Engineer: The target is a peptidyl-prolyl cis-trans isomerase from a Deltaproteobacteria bacterium: MLLSLLLVALFACSPQTVREPGPVERNLAEKYPWPMPTDGIPPLEGPQEELRQGLKKIVQTPGTGKVPQVGSMVALHFNVYLATDGKMVDSTALAGRPVQMSVGHGKLVKALEIGLLTMKEGERARLLVPSDLGYKKYGSYEGKIPPHADLVYDVWLISTSE

The starting binder is a nanobody: QVQLQESGGGLVQAGGSLRLSCAASGNILSINPNGWYRQAPGKEREFVASITGRGSTNYADSVKGRFTISRDNAKNTVYLQMNSLKPEDTAVYYCAVPGILLNSPNPDLGYWGQGTQVTVSS

Predicted complex (target, then binder):
């Protein structure tokens, strides 16, 4: 009991705002673990590759599988940071499993529309995202991403299906 | 393809209640916030409420304590229970499935419902 109070004090991270994951979510989280760094943007060295419209990419881990095409269903993990101060503003780890989405319909953040079409299945890459390819002048609701914010995405393309 | 079908709007007297529903079908992202937004005449669209895939909820200050967002995973449906309605709640209410990330006022991002009119008479 006395050490429990000290553990509660050391448990001073953000208030619990999500429910516990279900059994399916726990199984996928264990199969595709995705860290949430707490000390800003993790270091990554490597050449910056210029992509379309000013998007830049640094490959962390090369992939070996297919590259998604427009209309492909992908599964991925990502972390999103503000470029200005390295604050994490979003993460798929909070979902307890990889996210699935269809690429190339213009409904995703533009940087992901461009970047995912250059990645091989299994690839992990950093995207350096100018605000015009992110949330533009709008930002996000609730203010987590302000207007005109440049972003950094760390992305893991887990699978691509036809 | 994501398809959104809204229901539950209408005319109600001040102090009354309405329950909005948004049924989603197609390729729905399990972790993207599902949310409600509204646009009153002459105003910009504003956030009302969101619920994450894990069930975490957020509310605009103007609706806290009066509105409750909930989700039925079996029906792939999100609800907005609106109690103690005021004339200032009069607006078109939209549900949304953000494409991948935090939702945005940018109308081109994510998937949006058609909107349903809520009118609160004094």

Where do they meet?

Analyst: The structures and binding effects here are all computed, not measured. With each chain numbered sequentially, the binder's CDR3 lies against target Phe78, Asp90, Lys107 and Tyr135 and the loop from Tyr138 to Ile145. CDR1 and CDR2 sit near target Ala93 to Gln100, and framework aromatics meet target Tyr141.

Engineer: What does Ser30→Val + Ser104→Leu do to binding?

Analyst: It greatly impairs predicted binding, leaving no reliable pose. In CDR1, Ser30 hydrogen-bonds to target Arg97. In CDR3, Ser104 rests on target Tyr135 and bonds to the Gly139 backbone. Both hydroxyls disappear, so either change could be responsible.

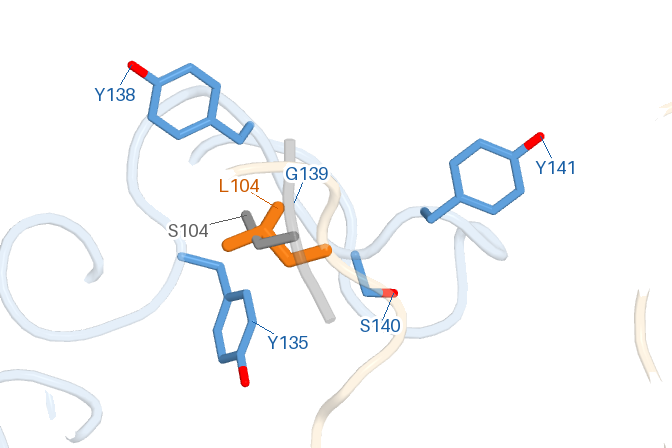
Ser104→Leu near target Tyr135 and Gly139, with the old side chain gray, the new one orange and target residues blue. In every panel, a dashed line is a polar contact in that particular model; only those that persist from model to model count as bonds in the text.

Engineer: What is the expected effect of Ile100→Leu + Leu101→Tyr?

Analyst: It is expected to diminish binding. Ile100 nestles among target Phe78, Met101, Leu108 and Leu112, whereas leucine only grazes Tyr135. Tyr101 keeps target Asp90 but trades Phe78 for Leu94 and Ala95. This hydrophobic patch seems to select for shape.

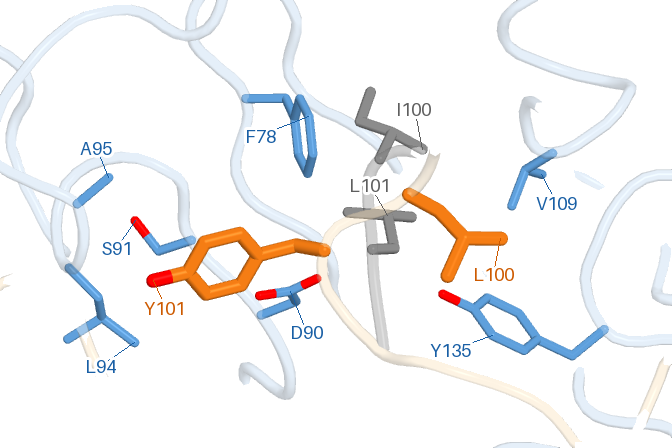
Ile100→Leu + Leu101→Tyr near target Phe78, Asp90 and Ala95.

Engineer: What happens if we go with Ser104→Thr?

Analyst: Predicted binding gets weaker. Threonine keeps both of serine's contacts, but binder Leu102 loses its backbone bond to target Tyr135, and framework Phe47 and Trp112 lose touch with target Glu142 and Tyr141 respectively. The extra methyl may nudge the loop.

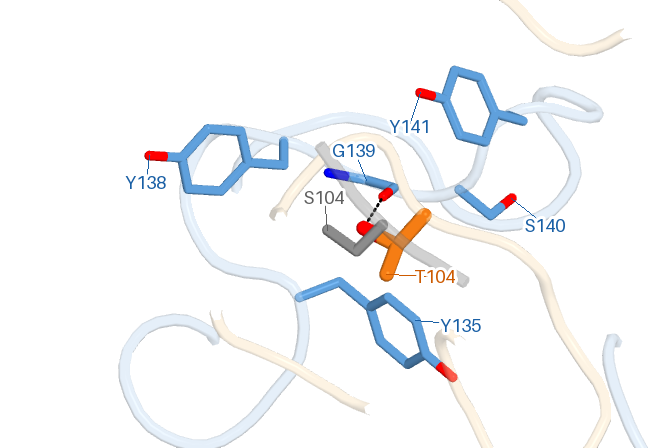
Ser104→Thr beside target Tyr135 and Gly139.

Engineer: Is binding worse or better with Leu102→Ile + Pro105→Met?

Analyst: Much worse, the model predicts, with no credible complex. Leu102 fits among target Asp90, Ser140, Lys144 and Ile145, and Pro105 lies against Tyr138, Ser140 and Tyr141. Altered branching or a looser loop could spoil that fit.

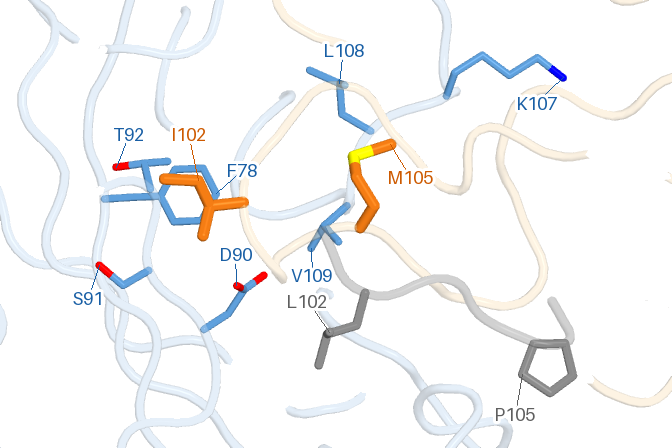
Leu102→Ile + Pro105→Met laid onto the working design's pose, with target Phe78, Asp90 and Lys107.

Engineer: Does Ser104→Pro + Pro105→Asp hold the target more tightly?

Analyst: Seemingly not; its predicted grip loosens drastically and no pose is dependable. Proline removes the hydroxyl at 104 and constrains the backbone, while aspartate puts a charge beside target Tyr138 and Tyr141. Their effects cannot be separated.

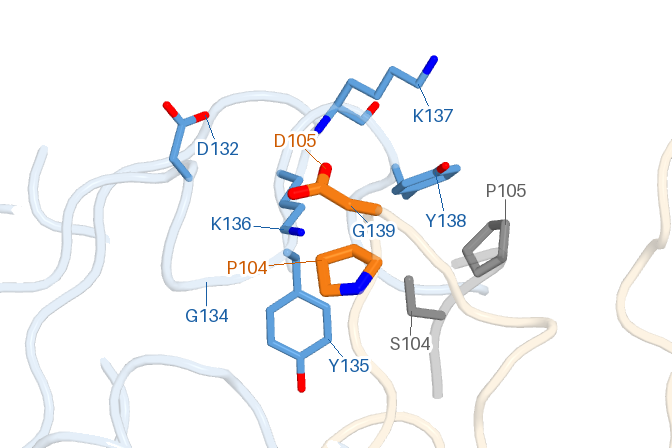
Ser104→Pro + Pro105→Asp laid onto the working design's pose, near target Tyr135, Tyr138 and Gly139.

Engineer: What does Ile31→Val do?

Analyst: It enhances predicted binding and enters the working design. The pose shifts, and this CDR1 position moves from target Val99 to Gln100. Binder Asn32 gains a hydrogen bond to the Gln100 backbone, while binder Asn27 and Leu29 lose their contacts. The shorter side chain may let CDR1 settle better against that strand.

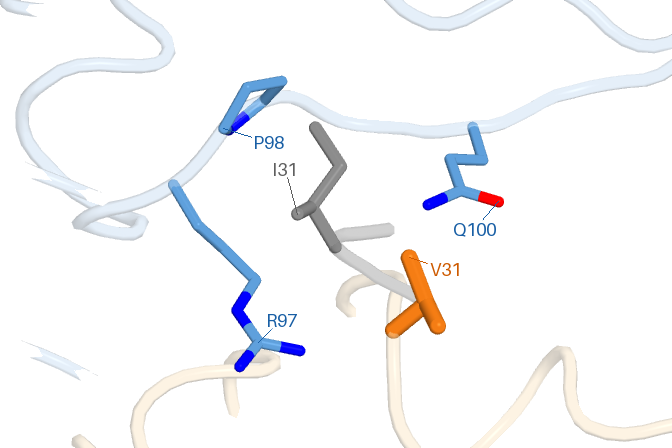
Ile31→Val near target Arg97 and Gln100, with the old binder laid onto the new pose.

Engineer: What should we expect from Asn32→Leu + Leu109→Trp?

Analyst: Expect diminished binding. Leu32 touches target Phe78 and Val99 but gives up the Gln100 bond, and in CDR3, Trp109 leaves target Val109 for Tyr141. In the shifted pose, binder Asn27 makes new hydrogen bonds, apparently too little compensation.

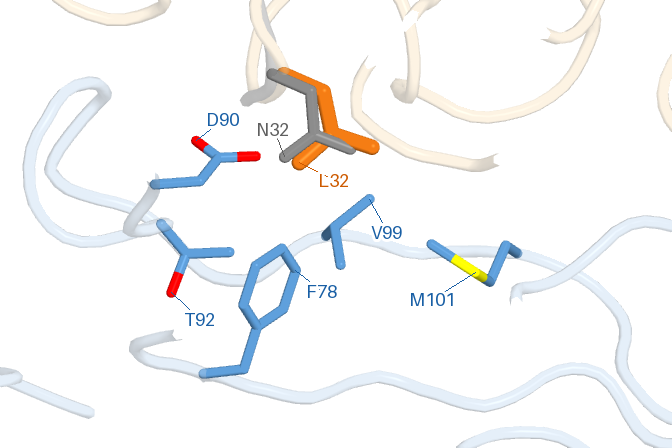
Asn32→Leu near target Phe78 and Val99, with the old binder laid onto the new pose.

Engineer: What happens with Leu102→Arg + Asp108→Gly?

Analyst: Predicted binding gets far weaker, with no trustworthy placement. Arginine brings a long, charged side chain to leucine's niche beside target Lys144 and Ile145. Asp108 only brushes target Gly106 and Lys107, though glycine there could slacken CDR3.

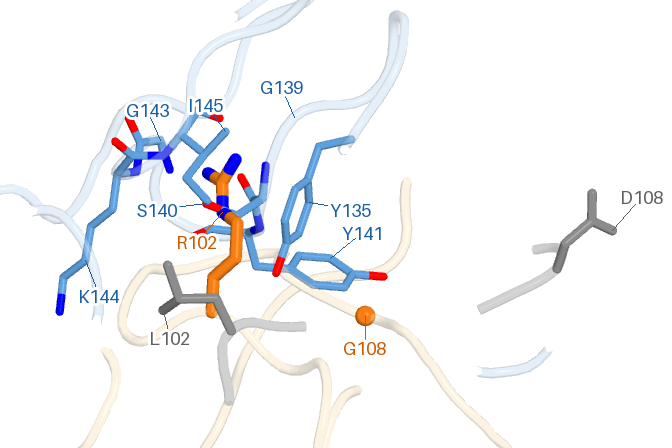
Leu102→Arg + Asp108→Gly laid onto the working design's pose, with target Tyr135, Lys144 and Ile145.

Engineer: Is Leu101→Asn + Gly110→Leu worse or better?

Analyst: Far worse in the prediction, which finds no convincing pose. Polar asparagine probably suits target Phe78 less well than leucine does. Gly110 bonds backbone to backbone with target Lys107, an approach that a side chain might obstruct.

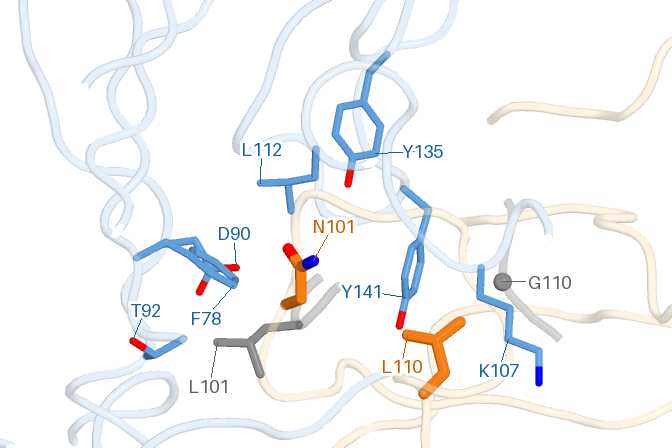
Leu101→Asn + Gly110→Leu near target Phe78, Asp90 and Lys107.

Engineer: Does Gly99→Gln + Tyr111→Asn grip more tightly?

Analyst: Seemingly not; modelled binding falls sharply and the pose becomes uncertain. Gly99 skims target Met101, Lys107 and Leu108, perhaps leaving little room for glutamine. Asn111 also lacks the ring that lies against target Lys107.

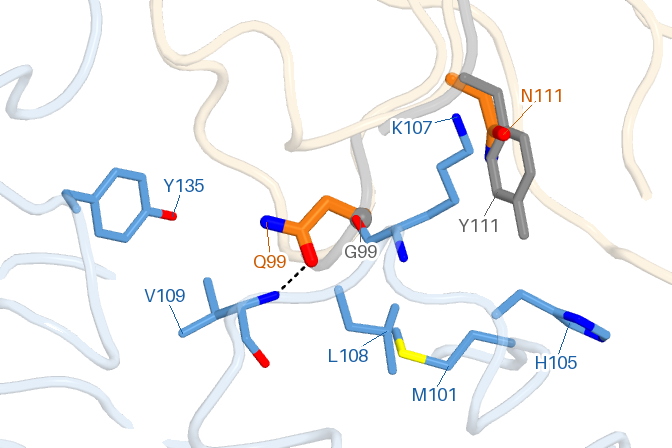
Gly99→Gln + Tyr111→Asn near target Met101, Lys107 and Leu108.

Engineer: What does Leu101→Gln + Asp108→Ser do?

Analyst: It severely impairs predicted binding, and no arrangement is reliable. Leu101 contacts target Phe78 and Asp90 through Thr92, so a polar replacement is again suspect. Losing the binder's negative charge near target Lys107 could matter too.

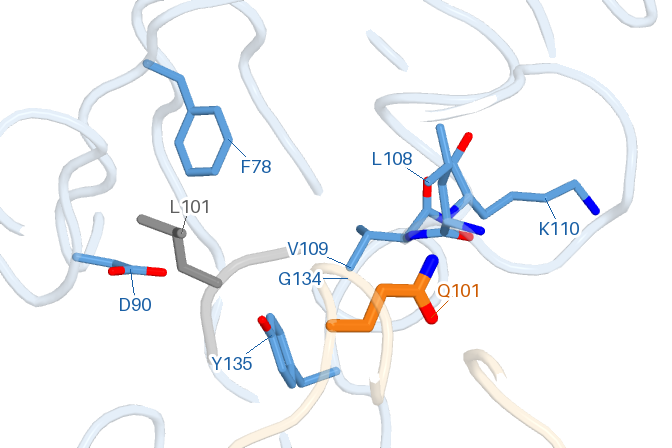
Leu101→Gln laid onto the working design's pose, near target Phe78 and Asp90.

Engineer: What is the expected effect of Tyr111→Gln?

Analyst: It is expected to diminish binding greatly. Glutamine hardly reaches target Lys107, the pose moves, and binder Asn32 and Arg54 lose target Gln100 and Ala95 respectively. This single change suggests that the ring lying along the lysine steadies the whole interface.

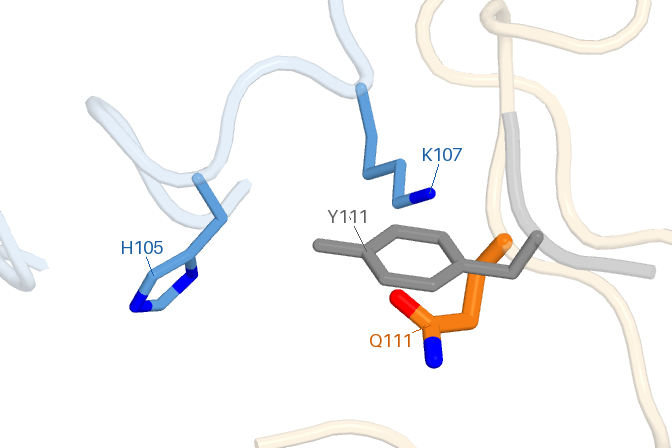
Tyr111→Gln beside target His105 and Lys107.

Engineer: What happens if we go with Leu102→Val?

Analyst: Predicted binding gets weaker. Valine still touches target Asp90 and Ile145 and now rests on Tyr135, but it loses Ser140, Lys144 and the backbone bond to Asp90. The pose shifts, costing CDR1 its Gln100 contacts. Valine seems to fit this niche less well.

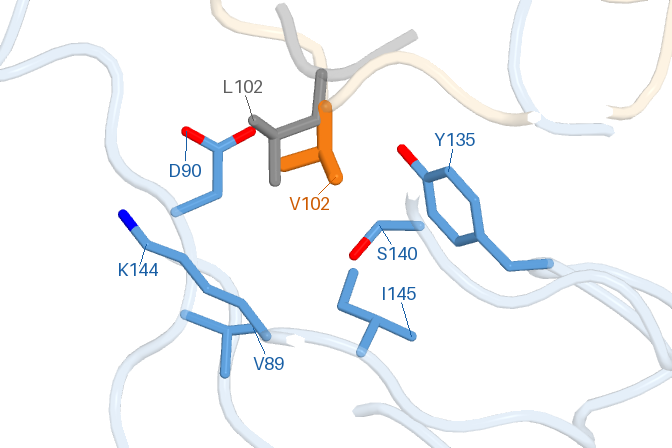
Leu102→Val among target Asp90, Tyr135 and Ile145.

Engineer: Is binding worse or better with Arg54→Lys + Ser104→Met?

Analyst: Much worse, by prediction, without a credible pose. In CDR2, lysine keeps the charge but lacks the flat head of the arginine lying by target Ala95 and Gly96. Methionine enlarges position 104, where even threonine fares worse, so crowding is plausible.

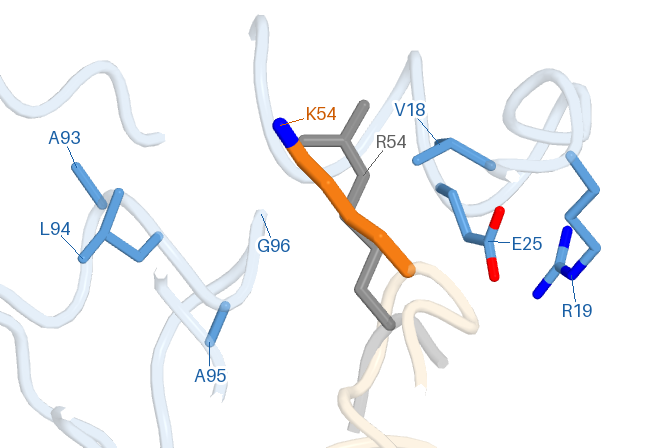
Arg54→Lys near target Ala95 and Gly96.

Engineer: Does Asn32→Asp + Leu101→Tyr hold on more tightly?

Analyst: Seemingly not; its modelled grip loosens. Asp32 gives up the target Gln100 bond and just grazes Arg97. Tyr101 again leaves target Phe78, reaching Ala95 and Val99. The shifted pose adds a bond from binder Asn58 to target Glu142, which apparently cannot offset the losses.

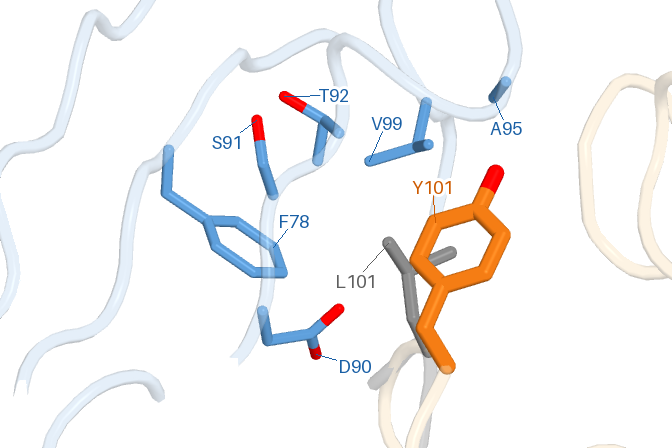
Leu101→Tyr near target Phe78, Ala95 and Val99.

Engineer: What does Gly99→Ser do?

Analyst: It impairs predicted binding, although serine gains a hydrogen bond to the target Lys107 backbone and touches Leu108. The contacts do not explain this; the loop may need glycine's conformational freedom.

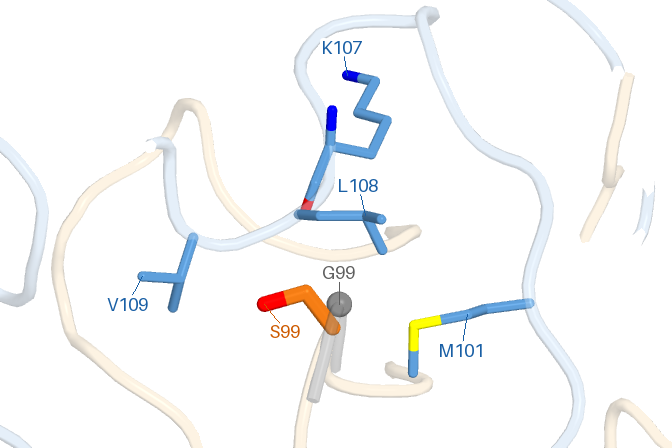
Gly99→Ser beside target Lys107 and Leu108.

Engineer: What should we expect from Leu102→Pro + Pro105→Arg?

Analyst: It is expected to enhance binding greatly, and both changes join the working design. Pro102 keeps leucine's packing partners and the backbone bond to target Tyr135, drops the bond to Asp90, and adds packing against Val89 and Tyr135. Arg105 keeps target Tyr138, Ser140 and Tyr141 and forms a backbone bond with Gly139, as binder Ser104 loses its own. Binder Leu101 gains a backbone bond to target Tyr135, and CDR2 gains contacts with target Ala95. Moving the proline may shape the loop better, but neither change can be credited alone.

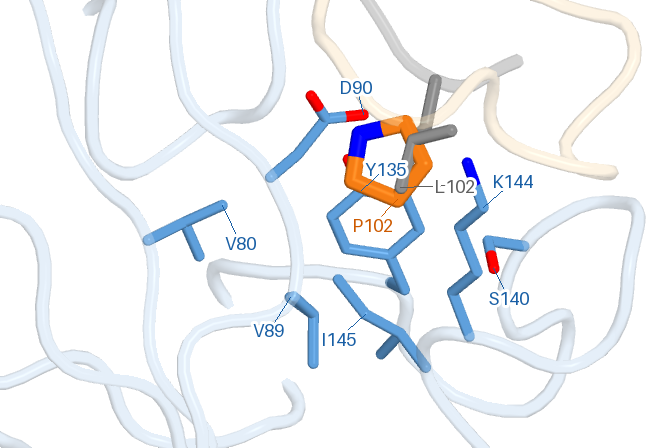
Leu102→Pro among target Val89, Asp90, Tyr135 and Ile145.

Engineer: What happens with Gly53→Asn + Gly99→Tyr?

Analyst: Predicted binding gets far weaker, and no pose is dependable. Gly53 in CDR2 skirts target Glu25, Ala95 and Arg97, while Gly99 lies by target Met101, Lys107 and Leu108. Added bulk could crowd either spot.

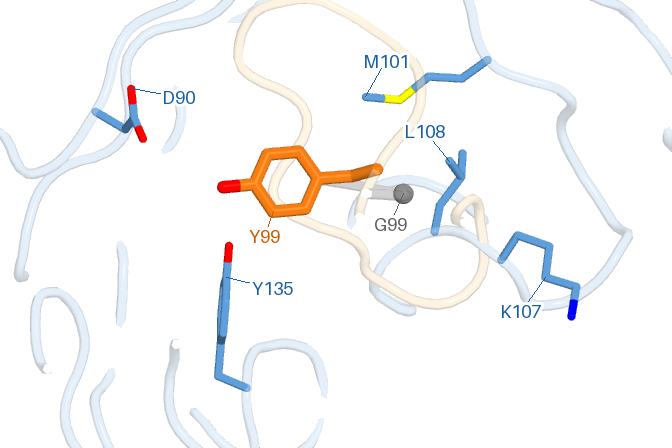
Gly99→Tyr laid onto the working design's pose, near target Met101, Lys107 and Leu108.

Engineer: Which design comes out best?

Analyst: The one carrying Ile31→Val + Leu102→Pro + Pro105→Arg, predicted to bind far better than the start, with a confidently modelled interface: QVQLQESGGGLVQAGGSLRLSCAASGNILSVNPNGWYRQAPGKEREFVASITGRGSTNYADSVKGRFTISRDNAKNTVYLQMNSLKPEDTAVYYCAVPGILPNSRNPDLGYWGQGTQVTVSS

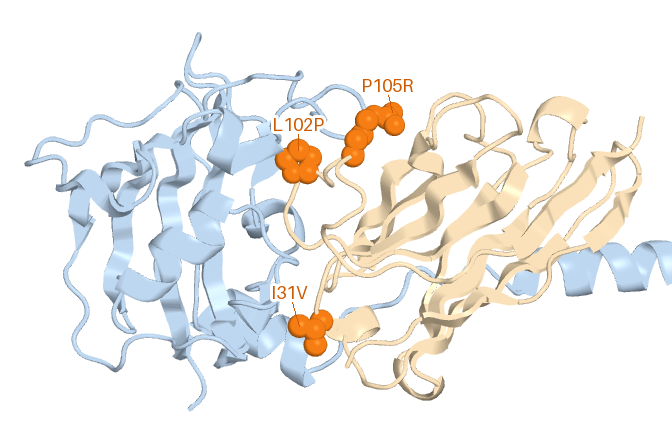
The final complex, with the target pale blue, the binder pale orange and side chains that differ from the start as orange spheres.

Engineer: So what does this target want from a binder?

Analyst: The predictions favor a closely fitted CDR3. Binder Ile100 and Leu101 supply aliphatic side chains against target Phe78, and Pro102, paired with Arg105, fits between target Val89, Tyr135 and Ile145. Backbone hydrogen bonds to target Tyr135, Gly139, Tyr141 and Lys107 secure the loop. They also favor glycine at binder position 99, a small serine at 104, and tyrosine at 111 against target Lys107. Outside CDR3, Val31 and Asn32 suit target Gln100, while framework aromatics cover target Tyr141 and Glu142.

They disfavor enlarging binder positions 99 or 104, valine at 102, and removing the ring at 111. Polar or aromatic residues at 101 and replacements for Asn32 also fare poorly, though that evidence comes only from paired changes.